The target was a bacterial protein containing a DUF7718 domain. The site addressed by the binder was formed mostly by beta strands, with a short stretch of helix and a loop also contributing, and it offered a mixture of aliphatic, aromatic, polar and charged side chains.

Target sequence: MRKKKRKQKSRVNSDKRLTQYNLSTNNRITYVYEHLPNKNTTEIICVSLDIKIIDDWVTIIYYDSHHSGILHRHTRIAYNDDADIVDYDRVKRKGTWNKLLHWAIEDIKNNYLWYKRKFLRLNKPLLKDIEVEEY

The starting binder was a helical miniprotein of 76 residues that met the site with its second and third helices.

Starting sequence: MSEVERIKNEVIAALKEDVRKSKPKTLTQALLIAISYFSEFEKRLEAAGIKLTQKESIALFSQFVDAAEEVYDELQ

A model of the two together, with the target as the first chain:
């Protein structure tokens, strides 16, 4: 459905839903999505994994579908830079927006340590003297 | 005005300025900035010895999200 290219005025009348909670002490998930009053669409604005480094929460993975109408995943490359890698092919899914939202949430809930370990390994030079708690 | 409200207003002002300067290309990018500034807000509350309930935290987070969206929409 091409409803995702229907821009603008949706946000004036939309019902935004948001949640944030810890997966463990130092790891948390955030998700923000929209329900439109006419129930024509639910758009995934953000489903993110945040990890705590020192005293800051850092987003290392996020999903969205808002601007493209297709679920895709962004993976942060470097601790000191906002650049990311975008994956469409590896996260292609069919189904309702509710199913896609649940899939993205479950992916993070089930795999967040793998995502975290990969991020920390790739950024070891920047983080070598910092203890980052796994949980 | 409470200390929480004062700190919130300061960090939201910084968030809005950052969204205006960085001109995120998508709403998602604007909201990621909001998530980052909400983390800064949480750090300042912790330094001030203030703890929020989950309900209070979500209500305040929603204000950061709304602020970022407001600026993003103005830039379109």
């Amino acid at each position: 459905m091409r409803k995702k290219k229907r821009k603008q005025k949706s946000r004036v009348n939309s019902d935004k839903r948001l949640t944030q909670y810890n997966l463990s002490t130092n790891n948390r998930i955030t998700y923000v999505y929209e329900h439109l009053p006419n129930k024509n669409t639910t758009e995934i604005i953000c489903v993110s994994l945040d990890i705590k480094i020192i005293d800051d929460w850092v987003t290392i993975i996020y999903y969205d579908s808002h601007h493209s109408g297709i679920l895709h995943r962004h993976t942060r490359i470097a601790y000191n830079d906002d650049a990311d890698i975008v994956d469409y092919d590896r996260v292609k899914r069919k189904g309702t927006w509710n199913k896609l939202l649940h899939w993205a949430i479950e992916d993070i809930k089930n795999n967040y340590l793998w995502y975290k370990r990969k991020f920390l390994r790739l950024n070891k030079p920047l983080l070598k003297d910092i203890e980052v708690e796994e949980y | 005005m409470s200390e929480v409200e004062r700190i919130k207003n300061e960090v939201i002002a910084a968030l809005k300025e950052d969204v205006r300067k960085s001109k995120p290309k998508t709403l998602t990018q604007a909201l990621l900035i909001a998530i980052s500034y909400f983390s800064e807000f949480e750090k300042r509350l912790e330094a001030a010895g203030i703890k929020l309930t989950q309900k209070e935290s979500i209500a305040l987070f929603s204000q950061f999200v709304d602020a970022a969206e407001e600026v993003y929409d103005e830039l379109q």

A script chose the substitutions, and each design was built from and compared with the best one so far, called the current lead. All structures and outcomes described here were predicted by computer, and none was tested in the laboratory. Residues belong to the binder unless identified as the target's.

## Design 1: positions 27, 32 and 61

The combination of p.Leu27Val and p.Leu32Ala in helix 2 with p.Phe61Tyr in helix 3 greatly reduced predicted binding. In the starting binder, Leu27 lay against target Ile45 and His66, Leu32 against target Tyr62, and Phe61 against target Leu18, Gln20 and Thr30. The variant could not be placed reliably on the target, so its contacts were unknown. Trimming both leucines removed nonpolar surface, and the added hydroxyl may have been costly to bury, but these effects could not be separated.

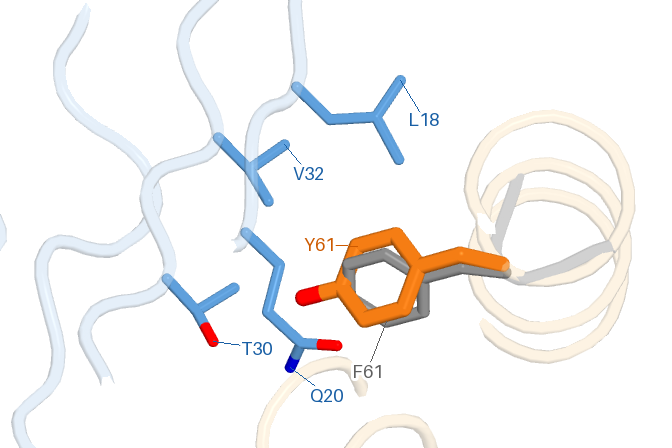
The p.Phe61Tyr substitution, overlaid on the earlier design's pose, with the old side chain gray, the new one orange, and target Leu18, Gln20, Thr30 and Val32 blue. Throughout, dashed lines are the polar contacts of just the one model drawn; only those that persist from model to model count as bonds in the text.

## Design 2: position 65

With p.Val65Trp in helix 3, the design was far inferior to the starting binder by the score. Val65 had rested on target Lys16, and tryptophan additionally reached target Leu18 and Ile45. Meanwhile, Ile58 lost its packing against target Thr19 and Gln20, and Ser62 parted from target Leu18. The bulky indole probably made its new contacts at the expense of the fit of the surrounding helix.

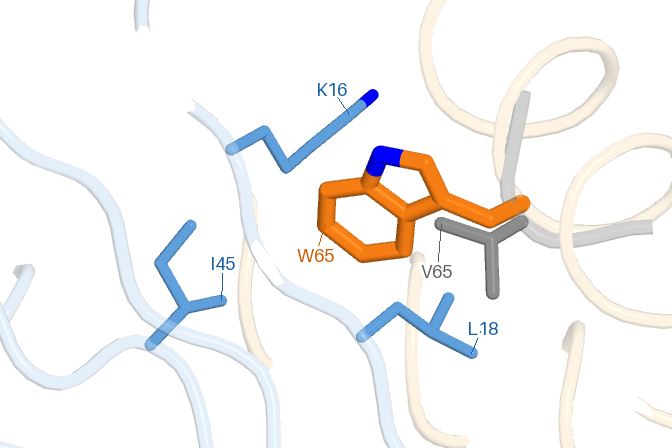
The p.Val65Trp substitution beside target Lys16, Leu18 and Ile45.

## Design 3: positions 32 and 39

Helix 2 received p.Leu32Lys and p.Ser39Asn, and predicted binding was sharply reduced. Leu32 had packed against target Tyr62, while Ser39 had touched target Trp57 and hydrogen-bonded to its backbone. No dependable model of the new complex emerged. A charge at a nonpolar contact, a larger residue in the serine's place, or both could have been responsible.

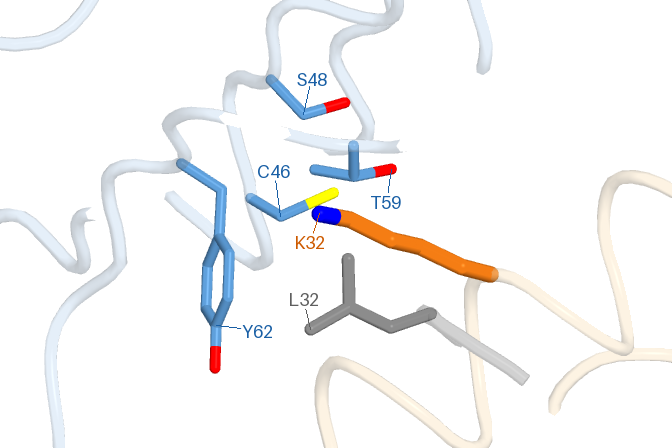
The p.Leu32Lys substitution with target Cys46, Ser48, Thr59 and Tyr62.

## Design 4: position 39

On its own, p.Ser39Gln reduced predicted binding by a large margin. Glutamine still lay against target Trp57 but lacked the serine's hydrogen bond to that residue's backbone. This suggested that helix 2 approached the target strand too closely here to accommodate a long side chain comfortably. The starting binder remained the current lead.

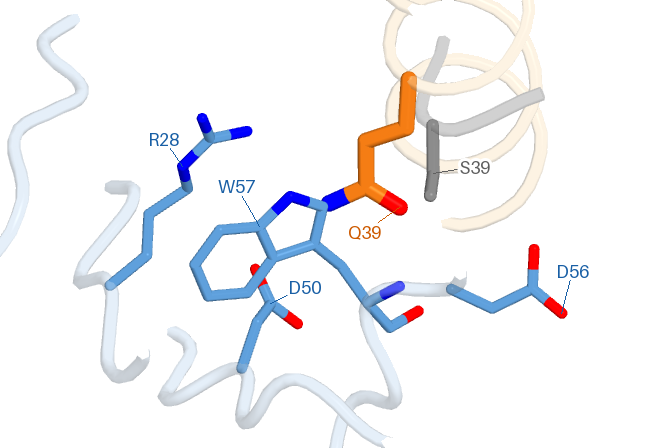
The p.Ser39Gln substitution among target Arg28, Asp50, Asp56 and Trp57.

## Design 5: position 36

The substitution p.Ser36Lys in helix 2 improved predicted binding, and this design became the current lead. Neither serine nor lysine made a persistent contact with the target, so the contacts did not explain the gain. Lysine generally favors a helix more than serine does, which offered one possible reason.

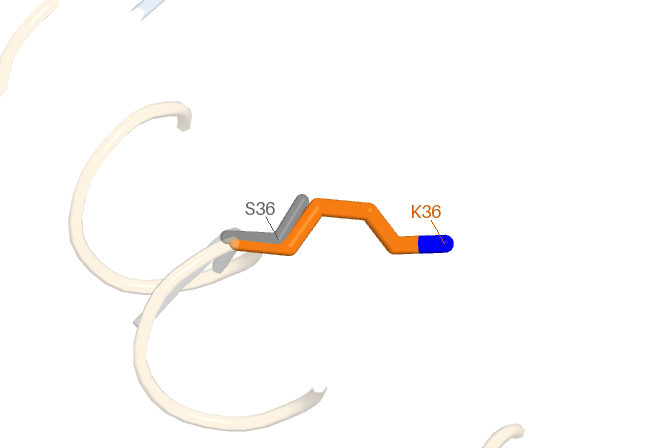
The p.Ser36Lys substitution, with no target residue near enough to be drawn.

## Design 6: positions 38, 58 and 62

Adding p.Phe38Trp in helix 2 together with p.Ile58Glu and p.Ser62Thr in helix 3 gave a design inferior by the score. Phe38 had only grazed target Gln20 and Arg28, whereas tryptophan hydrogen-bonded to that glutamine. However, Glu58 gave up the isoleucine's packing against target Thr19 and Gln20, and Thr62 scarcely reached target Leu18, on which serine had rested.

Elsewhere, Ser39 exchanged its hydrogen bond to the backbone of target Trp57 for one to target Arg28, and Gln54 lost its bond to the backbone of target Gln20. The new polar contacts apparently failed to compensate for what was lost.

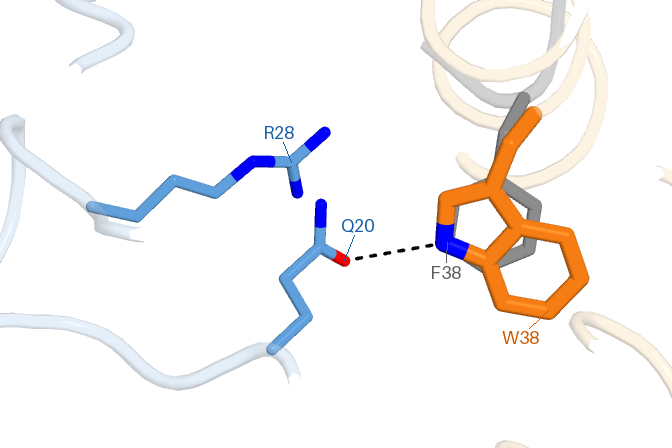
The p.Phe38Trp substitution next to target Gln20 and Arg28.

## Design 7: position 35

After p.Ile35Thr in helix 2, predicted binding was reduced. Isoleucine had packed against target Thr30, but threonine made only marginal contact with target Asp50 and Thr59. Both side chains branch at the beta carbon, so the loss probably reflected threonine's shorter reach and greater polarity.

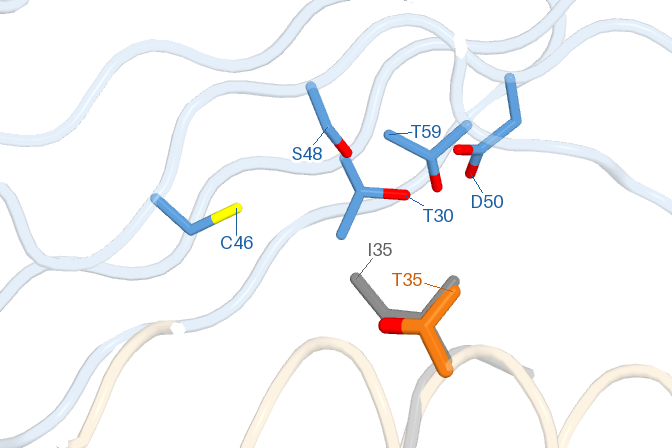
The p.Ile35Thr substitution with target Thr30, Cys46, Ser48, Asp50 and Thr59.

## Design 8: position 58

The design carrying p.Ile58Gln was inferior to the current lead by the score. Packing against target Thr19 and Gln20 was replaced by a hydrogen bond to the backbone of target Leu18. Nonpolar coverage of this strand appeared more valuable than a polar bond that had to compete with water, an interpretation also consistent with the glutamate in design 6.

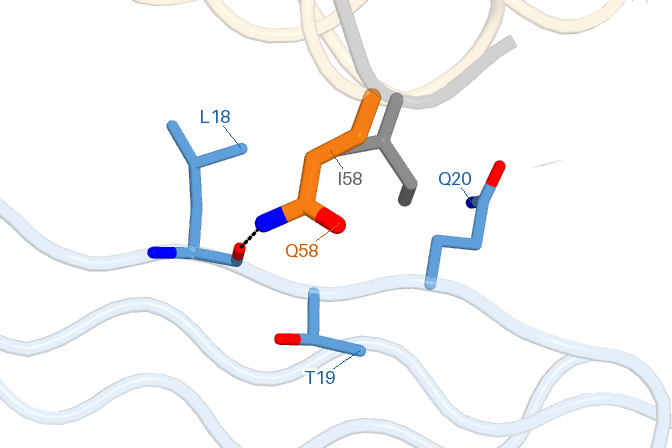
The p.Ile58Gln substitution alongside target Leu18, Thr19 and Gln20.

## Design 9: positions 61 and 69

Together, p.Phe61Leu and p.Glu69Asp in helix 3 improved predicted binding. Leucine kept the phenylalanine's contacts with target Leu18 and Gln20 but no longer reached target Thr30. Aspartate preserved the salt bridge to target Lys16 without the glutamate's close approach to the like-charged target Glu34, and Leu32 gained a contact with target Cys46.

Relief of repulsion or a closer fit around the smaller leucine could have helped, but neither substitution was tested alone. Both joined Lys36 in the current lead.

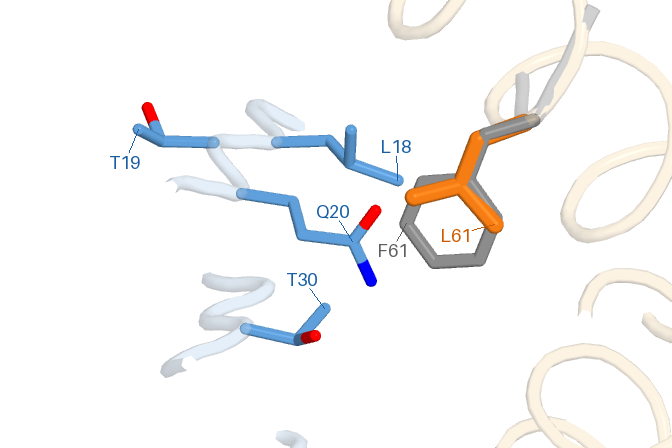
The p.Phe61Leu substitution with target Leu18, Thr19, Gln20 and Thr30.

## Design 10: position 73

Near the end of helix 3, p.Asp73Asn left predicted binding essentially unchanged and was not retained. Asp73 had formed a salt bridge with target Arg11 in the starting complex, but it had no lasting contact in the current lead, and neither did asparagine. In this background, removing the charge seemed to cost little.

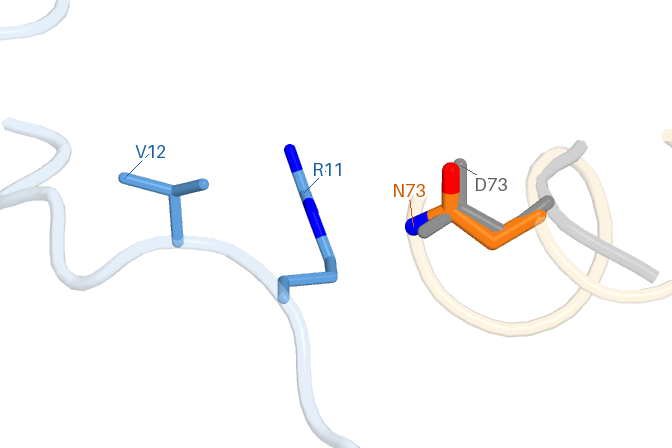
The p.Asp73Asn substitution near target Arg11 and Val12.

## Design 11: position 29

When p.Gln29Lys was introduced into helix 2, predicted binding stayed about the same. Glutamine had no regular partner on the target, and lysine merely brushed target Tyr62. The added charge formed no salt bridge, which may explain its lack of effect. The current lead was kept.

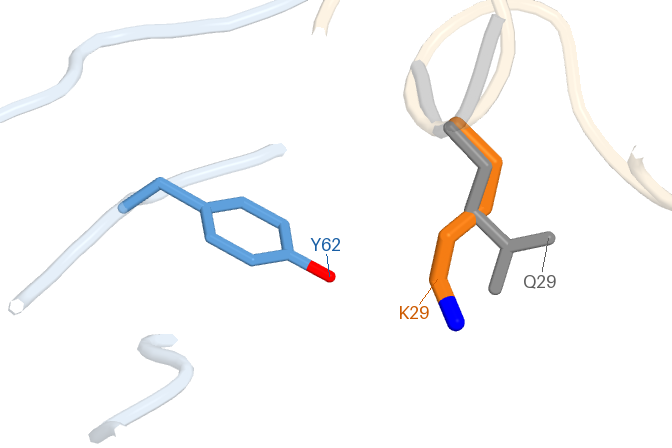
The p.Gln29Lys substitution beside target Tyr62.

## Design 12: positions 14 and 33

Pairing p.Ala14Glu in helix 1 with p.Ile33Leu in helix 2 produced a design comparable to the current lead by the score. Neither position consistently engaged the target before or after substitution, in keeping with the neutral result. The substitutions were not carried forward.

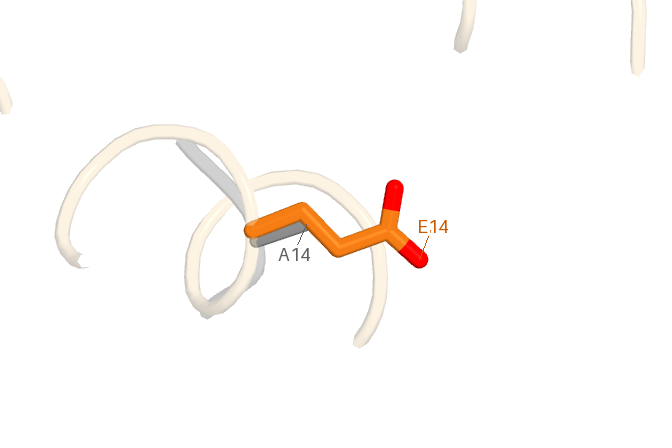
The p.Ala14Glu substitution, with no target residue close enough to show.

## Design 13: positions 35 and 69

With p.Ile35His and p.Asp69Val, predicted binding was greatly reduced. Histidine maintained contact with target Thr30, but valine could not replace the aspartate's salt bridge to target Lys16 and only skimmed target Arg11. Packing of Leu32 against target Cys46 and of Ile58 against target Leu18 also disappeared. The missing charge pair was a plausible cause, although a polar ring at position 35 may have contributed, since threonine there had also been unfavorable.

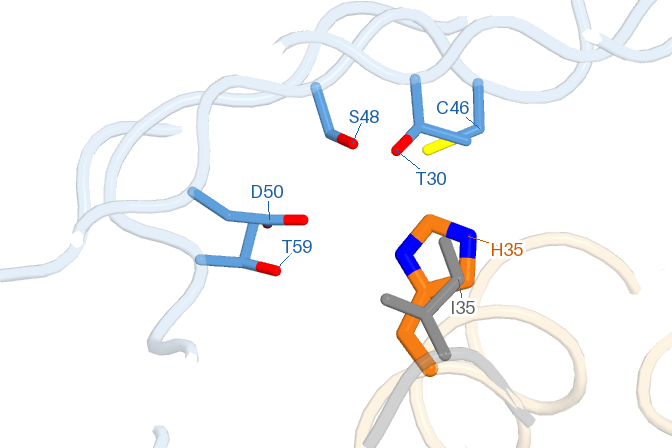
The p.Ile35His substitution among target Thr30, Cys46, Ser48, Asp50 and Thr59.

## Design 14: positions 31, 38 and 39

The helix 2 substitutions p.Leu31Val, p.Phe38His and p.Ser39Gly yielded a design superior by the score, which became the current lead. Valine retained the leucine's packing against target Val32 and Ile45, and histidine, like phenylalanine, lay at the fringe of target Gln20 and Arg28. Glycine lost the serine's hydrogen bond to the backbone of target Trp57 and only lightly touched that residue and target Arg28. Ile58 also lost its contact with target Leu18.

These contacts did not account for the improvement. All three replacements were smaller and may have let the helix settle more easily, but none could be credited individually. The serine's hydrogen bond was evidently dispensable in this setting, which made bulk a likelier explanation for the earlier result with Gln39.

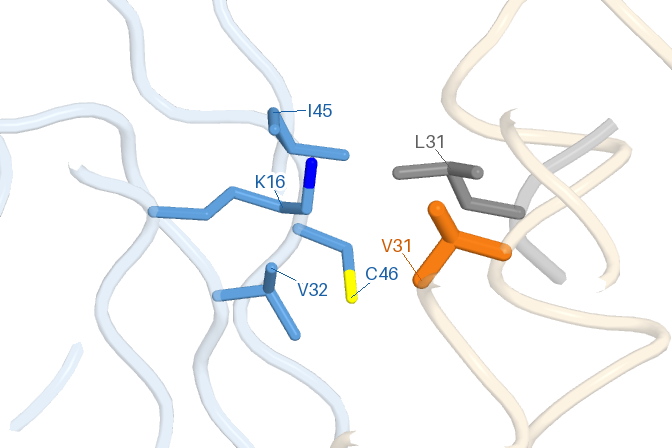
The p.Leu31Val substitution with target Lys16, Val32, Ile45 and Cys46.

## Design 15: positions 27, 32 and 72

Combining p.Leu27Arg and p.Leu32Phe in helix 2 with p.Tyr72Lys in helix 3 reduced predicted binding. Leu27 had lain against target Arg11 and Ile45. Arginine kept the latter contact and formed salt bridges with target Glu34 and Glu43, but it also came close to the positive charge of target Lys16. Phe32 extended the leucine's packing from target Tyr62 to target Cys46, Ser48 and Thr59, while Lys72 lost the tyrosine's faint contact with target Arg11.

An unfavorable approach of Glu40 to target Asp56 disappeared, but so did the salt bridges from Asp69 and Asp73 to target Arg11. The added positive charges may have disturbed this basic part of the site enough to outweigh the local gains.

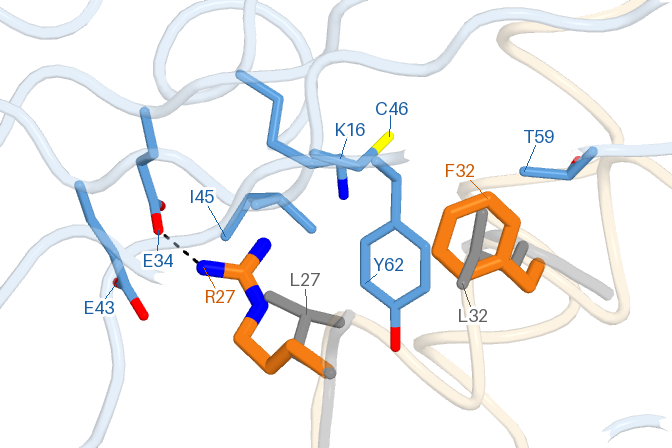
The p.Leu27Arg and p.Leu32Phe substitutions with target Lys16, Glu34, Glu43, Ile45, Cys46, Thr59 and Tyr62.

## Design 16: positions 28, 43 and 69

A design bearing p.Thr28Ala and p.Lys43Asp in helix 2 and p.Asp69Glu in helix 3 was far inferior by the score. Alanine still touched target Tyr62 and Asp64 but could not reproduce the threonine's hydrogen bonds to target Asp64 and the backbone of target Ile45. Nearby, Val31 lost its packing against target Val32 and Ile45, although Leu32 gained contact with target Thr59.

Asp43 forfeited the lysine's salt bridge to target Asp56 and hardly reached target Lys52 and Asp55. Glu69 paired with target Lys16 but, unlike the aspartate, not with target Arg11. Each substitution thus removed a polar interaction, and any or all of them could have mattered.

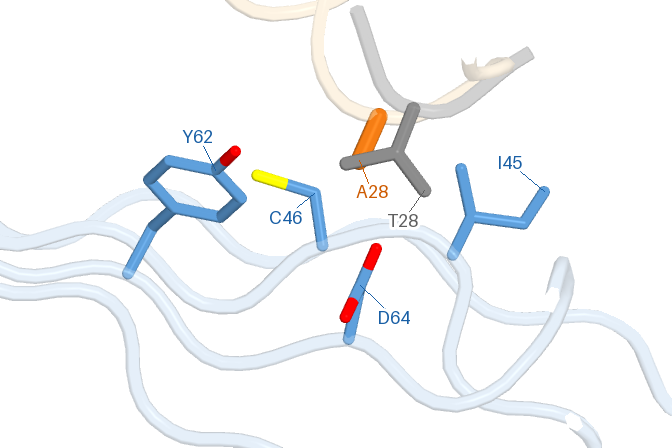
The p.Thr28Ala substitution beside target Ile45, Cys46, Tyr62 and Asp64.

## Design 17: position 61

The lone substitution p.Leu61Val reduced predicted binding. Valine still met target Leu18 but fell short of target Gln20, and Gln54 lost its hydrogen bond to that residue's backbone. The position appeared to need leucine's longer reach, although valine's weaker preference for helices could also have played a part.

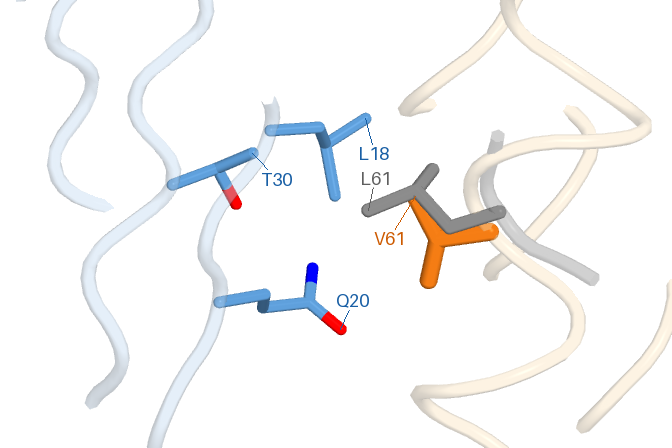
The p.Leu61Val substitution with target Leu18, Gln20 and Thr30.

## The resulting binder

Design 14 was the best overall, with predicted binding greatly improved over the start and a confidently modelled interface. It carried p.Leu31Val, p.Ser36Lys, p.Phe38His, p.Ser39Gly, p.Phe61Leu and p.Glu69Asp.

Final sequence: MSEVERIKNEVIAALKEDVRKSKPKTLTQAVLIAIKYHGEFEKRLEAAGIKLTQKESIALLSQFVDAADEVYDELQ

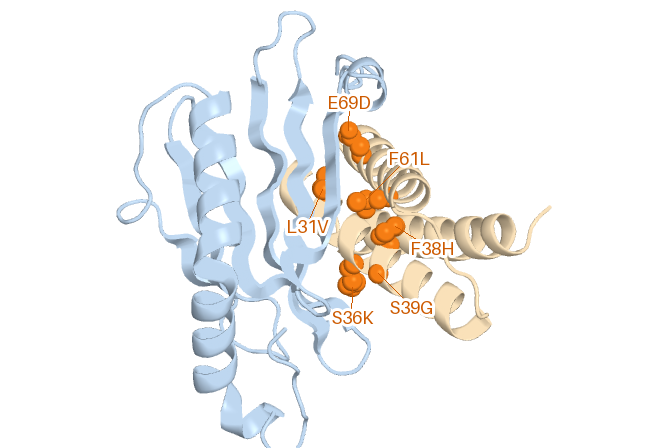
The whole final complex, with the target pale blue, the binder pale orange, and side chains differing from the start shown as orange spheres.

The predictions favored medium-sized aliphatic side chains over the target's strands. In helix 2, Leu27 and Val31 covered target Ile45, Leu32 met target Tyr62, and Ile35 met target Thr30. In helix 3, Leu61 spanned target Leu18 and Gln20, and Val65 rested on target Lys16. Single substitutions argued against polar residues at positions 35 and 58, shortening at 61, and added bulk at 39 and 65. Lysine at 36 was favored despite making no steady contact.

Around this packing, the preferred models placed complementary polar groups. Thr28 hydrogen-bonded to target Asp64 and the backbone of target Ile45, and Gln54 to the backbone of target Gln20. Glu42 paired with target Arg28 and Lys43 with target Asp56, while Asp66, Asp69 and Asp73 faced the basic patch of target Arg11 and Lys16. Support for these groups came mainly from modelled contacts and combined substitutions, and the charge at 73 was dispensable when tested. Overall, the predictions favored a compact nonpolar face bordered by matching charges, and disfavored new contacts gained at the cost of existing packing, backbone hydrogen bonds or salt bridges.